Reading a nanobody interface against a Synechococcus helix-turn-helix protein

The target, a helix-turn-helix domain-containing protein from an unclassified Synechococcus: MDTPQQWVAESEAAELLAIKNSTIRTMRRDRRLEPGTHWIYATGTPNGPVTYNVTAIRESMAQRTKEMVAAEAQRRAALRKEKQDSIETFSNDPSVRAGS

The starting binder, a 124-residue nanobody: QVKLEESGGGSVQTGGSLRLTCAASGRTDSIYAVGWFRQAPGKEREFVSGIRWLSGSTGYADSVKGRFTISRDNAKNTVDLQMNSLKPEDTAIYYCAAKISLGSSTSERFFQYWGQGTQVTVSS

Computed backbone of the complex, before any changes:
């Protein structure tokens, strides 16, 4: 498609991502967003104004979400197998579900 | 804060094998990927291998493909690098590094947490 990459200020980025301004700021400050890829110093100066690439952030979050969902599915399958291997199928102890 | 500690380094002869282990502690739920880097005397530190923390997807530098295998044990919070068919050119200090940012770059500047390094020496 011909939509250009857009670098937008924090408030607009937060609105487009449907999260709080404080959330995107924390993600950047905690280094969960990658400089250059997800955000830049807009004037190239240390501690200067910051802009965000919403498209890049969405792509990264989508990939992370897929990984998280797949990892949880594997964990739940392993828990079900462990329960079947250790006790009869009629014995359901909620404690063996380990917060999942 | 993530803390990393390497072990398993040492000396072997050409053709030998070593297994490095990186133990992670602290906020390990924030880890996106773990990588191994190495630095030989007089050279820049270079990427060796990496693994995505949750998915287990792996990547390798061309110079080690087929000889090195990276794996993880998230129950123990460890990442291992199995190094087979070692060559004198593999001699270096090996560093474990963790990335909490969501980008795919293997450049060392995007890895936020580093171990102290472990020496690997491969003799003729």

The site has two main parts: a target loop carrying Arg31, Arg32, Glu34 and Pro35, and a helical face running from Ser60 to Gln74. Numbering is sequential along each chain, with no antibody scheme applied. All structures here are predicted, and every binding outcome is inferred from them rather than measured. Each round modifies the reference, meaning the best design so far.

Round 1 is L54Y/F110K. The binder's Leu54, in CDR2, lies against target Arg64, Met68 and Ala71, while Phe110, in CDR3, covers target Glu34 and Pro35. This binder is predicted to bind more weakly than the reference. No reliable pose emerges, but disturbing hydrophobic contacts on both parts of the site is a plausible cause.

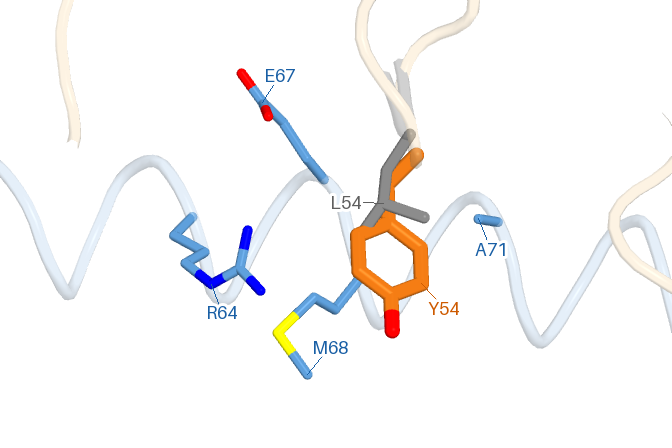
L54Y beside target Arg64, Glu67, Met68 and Ala71, with the old side chain gray, the new one orange and target residues blue. The close-ups each come from a single predicted structure, whose polar contacts are dashed; a bond that most other predictions lack is treated as absent in the text.

Round 2, R52G/L54I, changes the same leucine along with Arg52, which forms a salt bridge with target Glu67. Predicted binding strength seems lower than for the reference. The placement is uncertain, though glycine cannot keep the bridge and isoleucine may fit the helix differently.

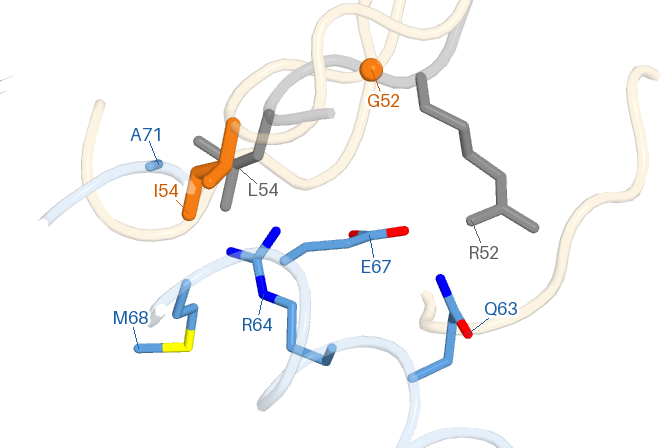
R52G/L54I near target Gln63, Arg64, Glu67, Met68 and Ala71.

Round 3 is I100A/L102A, in CDR3. Ile100 rests on target Arg31; Leu102 touches target Ser60, Met61 and Arg64 and shares a backbone hydrogen bond with Arg32. If we introduce both alanines, we can expect looser binding. There is no dependable model to inspect, but methyl groups probably leave too much surface uncovered.

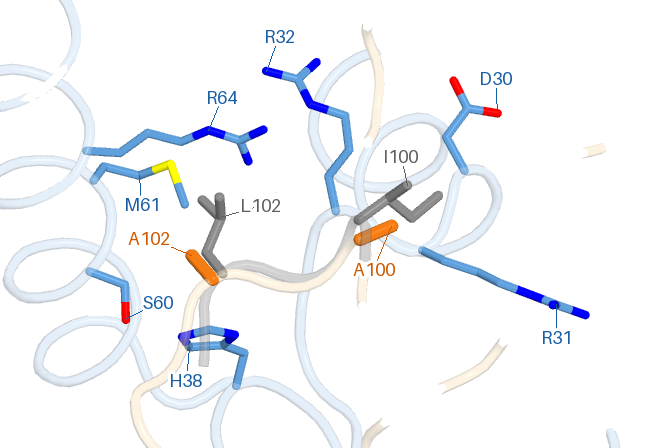
I100A/L102A with target Arg31, Arg32, Ser60, Met61 and Arg64.

Round 4, K99R/L102F, revisits Leu102 and replaces Lys99, the salt-bridge partner of target Glu34. The variant is predicted to associate less readily, so the starting design remains the reference. Charge and hydrophobic character are both preserved, and without a settled pose the loss is unexplained.

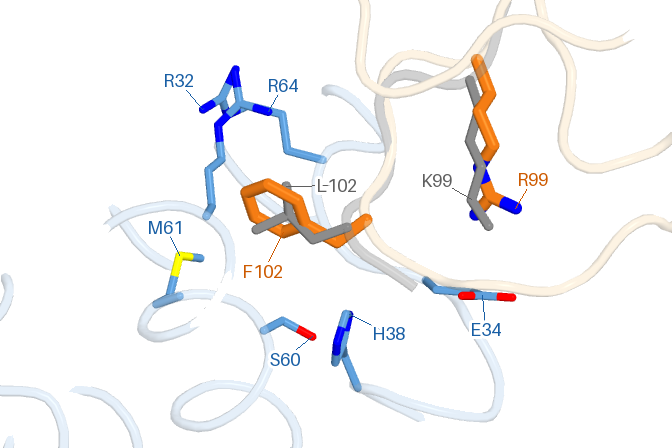
K99R/L102F with target Arg32, Glu34, Ser60, Met61 and Arg64.

Round 5 is S30D/L102W. The binder's Ser30, in CDR1, has no consistent contact, while Leu102 sits between the target's loop and helix. Here the computed binding is stronger, and this becomes the reference. Trp102 keeps the backbone bond to target Arg32, lies against Met27, Arg32, Met61 and Arg64, and adds a backbone hydrogen bond to Ser60. The binder's new Asp30 forms a salt bridge and a backbone bond with target Arg32, and Ile100 also bonds to that arginine, although binder Tyr32 loses its packing on Arg64. A broad indole plausibly suits these methionines and arginine stems, but either change could supply the gain.

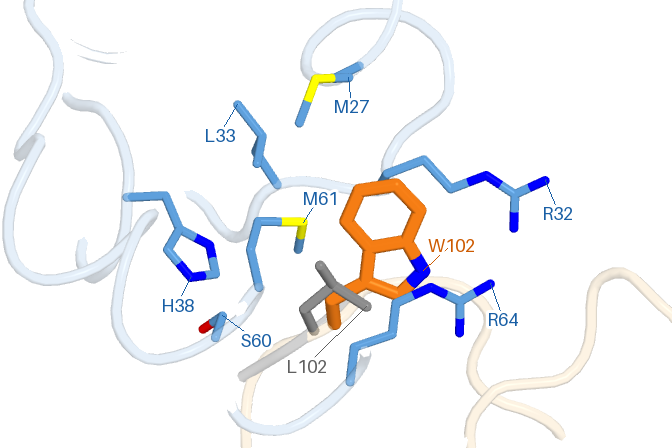
L102W among target Met27, Arg32, Ser60, Met61 and Arg64.

Round 6 is Y32F/R52G/L54S/I100F. The binder's Tyr32 grazes target Arg64 and Glu67, Arg52 pairs with Glu67, Leu54 covers Glu67, Met68 and Ala71, and Ile100 has its backbone bond to Arg32. This binder is predicted to bind far more weakly than the reference. It finds no convincing pose, perhaps because shrinking the CDR2 side chains removes much of the grip on the helix.

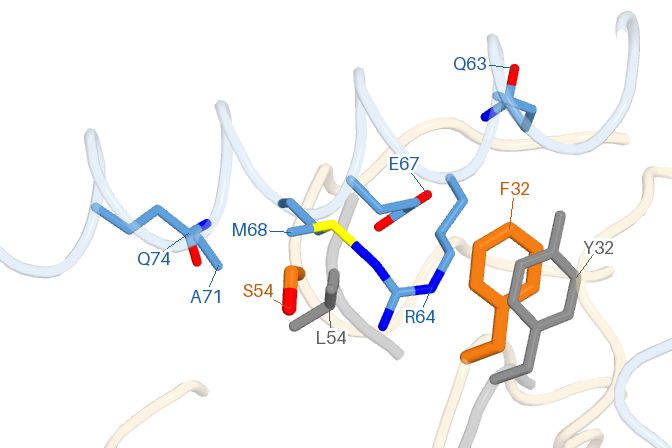
Y32F and L54S facing target Arg64, Glu67, Met68 and Ala71.

Round 7, R52Y/F110Y, replaces the arginine paired with target Glu67 and the phenylalanine resting on target Pro35. Predicted binding strength seems higher, and both changes carry forward. The pose shifts, with Tyr52 lying against Glu67 and Tyr110 touching target Glu34 while hydrogen bonding to Thr37 and the Pro35 backbone. Binder Tyr32 regains target Arg64 and binder Ser55 makes a backbone bond to Gln74, while Leu54 leaves Met68. The Tyr110 hydroxyl may help by adding polar bonds to an existing ring contact, though its effect is not isolated.

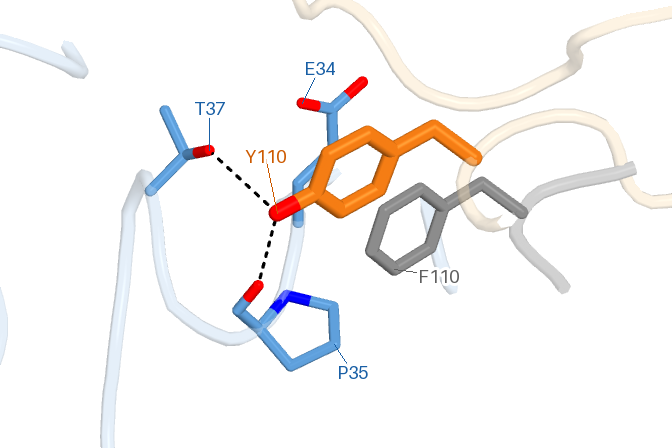
F110Y beside target Glu34, Pro35 and Thr37.

Round 8 is D30S/Y52D/T58P/W102L. In the binder, Asp30 pairs with target Arg32, Tyr52 leans on Glu67, Thr58 has no regular partner, and Trp102 sits by Met27 and Met61. If we introduce these changes, we can expect much looser binding than the reference shows. No trustworthy pose results. Asp52 may repel Glu67, and leucine probably fills less of the space the indole occupies.

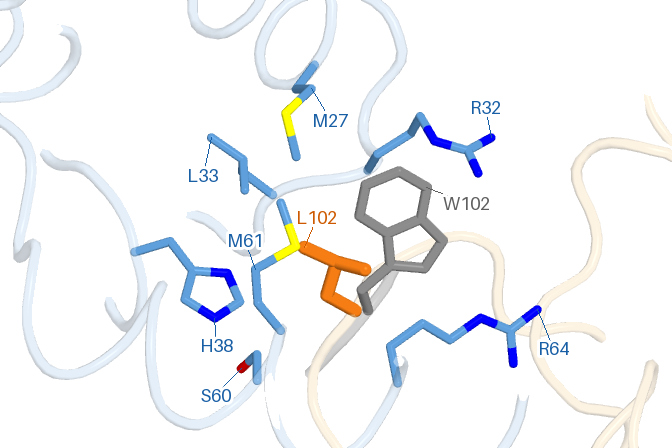
W102L among target Met27, Arg32, Ser60, Met61 and Arg64.

Round 9, D30S/T58P/S101G/R109L, repeats the changes at binder positions 30 and 58. Ser101 touches target Arg32 and hydrogen bonds to Glu34, while Arg109 makes no lasting contact. The variant is predicted to associate more readily and becomes the reference. Ser30 keeps the backbone bond to Arg32, so that salt bridge appears dispensable. Gly101 only brushes the target loop, and Pro58 and Leu109 have no steady partners. Binder Tyr32 now packs against and hydrogen bonds to target Glu67, as Ser55 loses its bond there. Glycine might let CDR3 settle more comfortably, but the contacts do not clearly explain the gain.

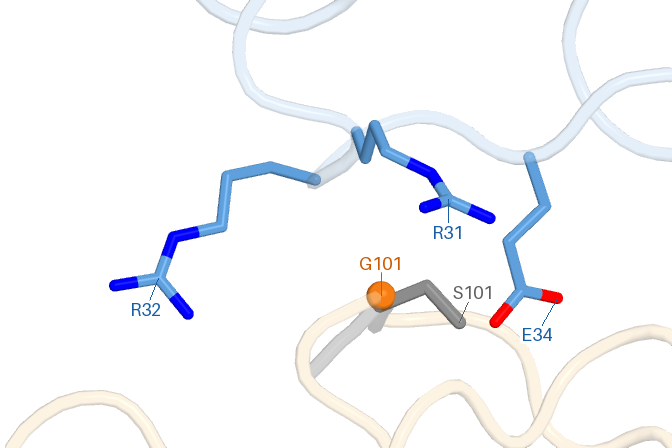
S101G next to target Arg31, Arg32 and Glu34.

Round 10 is Y52T/G101A. Tyr52 now lies across target Gln63 and Glu67, and Gly101 skims target Arg31, Arg32 and Glu34. For this variant, computed binding is far weaker than that of the reference. Thr52 hardly reaches Glu67, Ala101 presses on Arg32 and Glu34, and binder Ser55 loses its bond to Gln74. Losing the ring is a likely cost, and alanine's added contact does not rescue it.

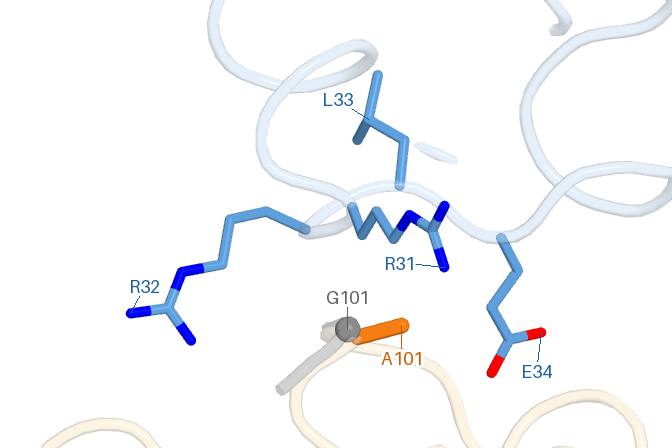
G101A next to target Arg31, Arg32, Leu33 and Glu34.

Round 11, S30R/G103S, changes binder residues that make backbone hydrogen bonds to target Arg32 and Glu34, respectively. This binder is predicted to bind far more weakly than the reference. Its pose is unresolved. The new arginine could be repelled by target Arg32, and serine may crowd a spot suited to glycine.

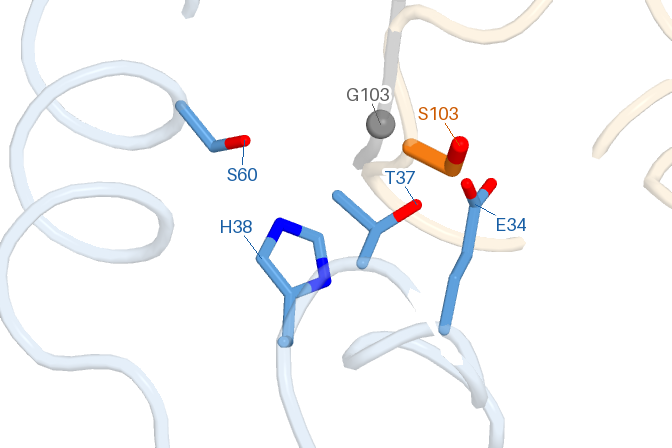
G103S, laid onto the earlier design's pose, with target Glu34, Thr37, His38 and Ser60.

Round 12 is L54F/I100L. Leu54 contacts target Met68 and Ala71, while Ile100 rests on target Arg31 and bonds to Arg32. Predicted binding strength seems much lower than for the reference. Phe54 only grazes the helix, Leu100 keeps the backbone bond but loses Arg31, and binder Tyr52 comes off Gln63. Shape apparently matters here beyond simple hydrophobicity.

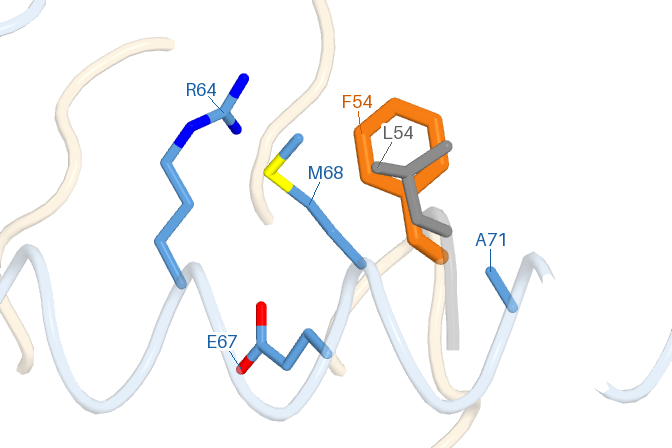
L54F facing target Arg64, Glu67, Met68 and Ala71.

Round 13, Y52K/K99D, replaces the ring on target Gln63 and Glu67 and the lysine paired with target Glu34. If we introduce both, we can expect much looser binding than with the reference. The complex cannot be modelled with confidence, but Asp99 would plausibly turn attraction to Glu34 into repulsion.

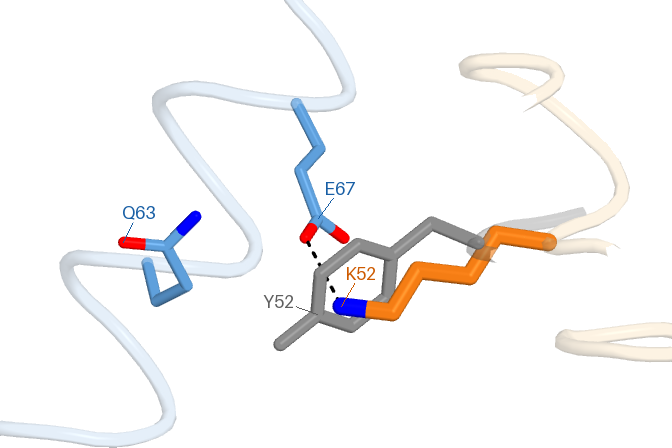
Y52K beside target Gln63 and Glu67.

Round 14, Y52H/Y110L, changes that ring again, plus Tyr110, which covers target Glu34 and Pro35 and bonds to the proline's backbone. The variant is predicted to associate far less readily than the reference. His52 scarcely meets Glu67, and Leu110 keeps the packing without the hydrogen bond. Binder Ser30 and Tyr32 also lose their bonds to target Arg32 and Glu67, suggesting that the disruption spreads to CDR1.

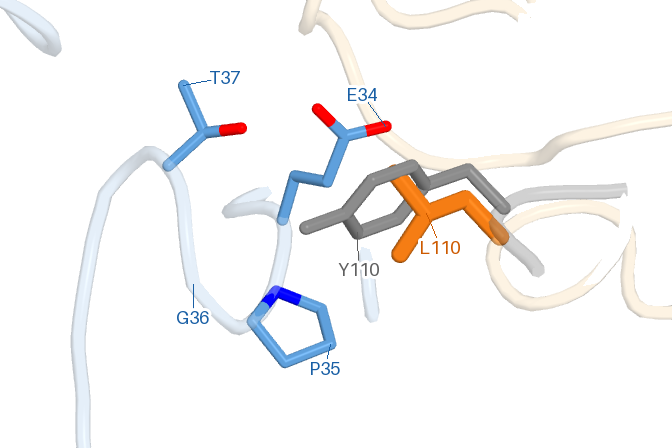
Y110L beside target Glu34, Pro35, Gly36 and Thr37.

Round 15 is S30N/Y32F/W102L/G103S. The binder's Ser30, Tyr32 and Gly103 hydrogen bond to target Arg32, Glu67 and Glu34, respectively, and Trp102 spans loop and helix. Here computed binding is far weaker than that of the reference. No clear pose is available. Losing the indole and the tyrosine hydroxyl could both matter, but the changes cannot be separated.

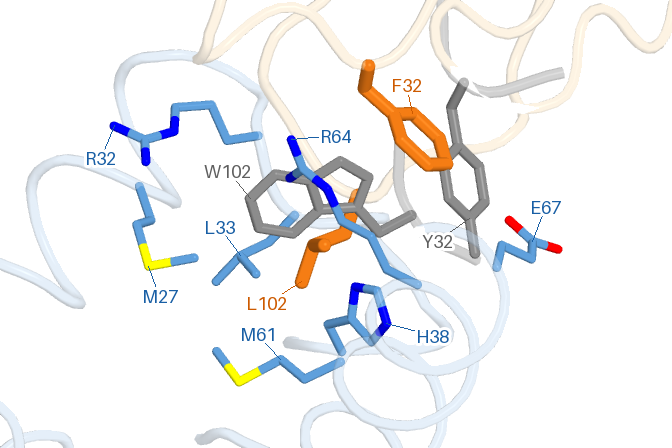
Y32F and W102L with target Met27, Arg32, Met61, Arg64 and Glu67.

Round 16 is Y32L/S55V. Both binder residues touch target Glu67; Tyr32 hydrogen bonds to it, and Ser55 has a backbone bond to target Gln74. This binder is predicted to bind far more weakly than the reference. The pose shifts, leaving Leu32 on target Arg64 and Val55 on Glu67, with neither hydrogen bond. Binder Ile31, Leu54 and Trp102 gain contacts with target Arg64, Glu67 and Leu33, respectively, but Tyr52 loses its packing and Ser30 its bond. The new contacts probably fail to make up for the lost polar network.

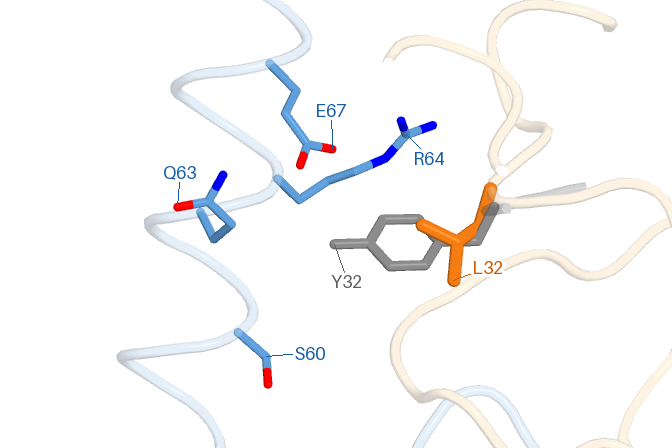
Y32L near target Ser60, Gln63, Arg64 and Glu67.

The best design overall comes from round 9, carries R52Y/T58P/S101G/L102W/R109L/F110Y, and is predicted to bind far better than the start, with a confidently modelled interface: QVKLEESGGGSVQTGGSLRLTCAASGRTDSIYAVGWFRQAPGKEREFVSGIYWLSGSPGYADSVKGRFTISRDNAKNTVDLQMNSLKPEDTAIYYCAAKIGWGSSTSELYFQYWGQGTQVTVSS

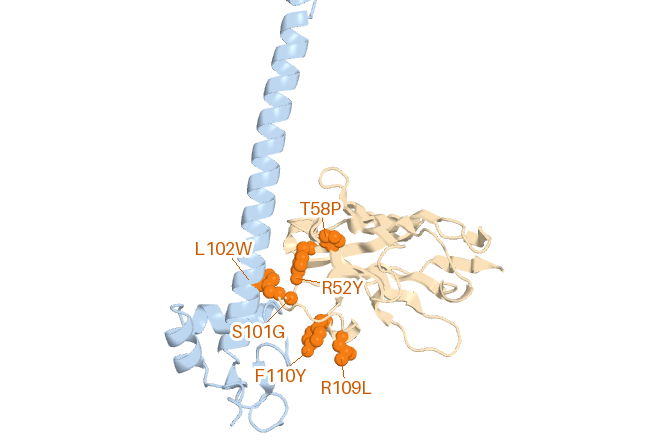
The whole final complex, with the target pale blue, the binder pale orange and side chains that differ from the start as orange spheres.

The predictions favor a binder that holds the target's loop and helix together, with Trp102 between them against Met27, Arg32, Met61 and Arg64. On the loop side, they favor a positive Lys99 for target Glu34, a branched Ile100 for Arg31, and Tyr110 for both packing and hydrogen bonding at Pro35, with small residues at binder positions 30, 101 and 103. On the helix side, they favor tyrosines at binder positions 32 and 52 around target Glu67, an aliphatic Leu54 against Met68 and Ala71, and a small Ser55 near Gln74.

Because changes always come in groups, each single preference is an inference. With that caution, the predictions argue against placing like charges opposite target Arg32, Glu34 or Glu67, shrinking the aromatic side chains, removing the hydroxyls of binder Tyr32 and Tyr110, or treating hydrophobic residues at binder positions 54 and 100 as interchangeable.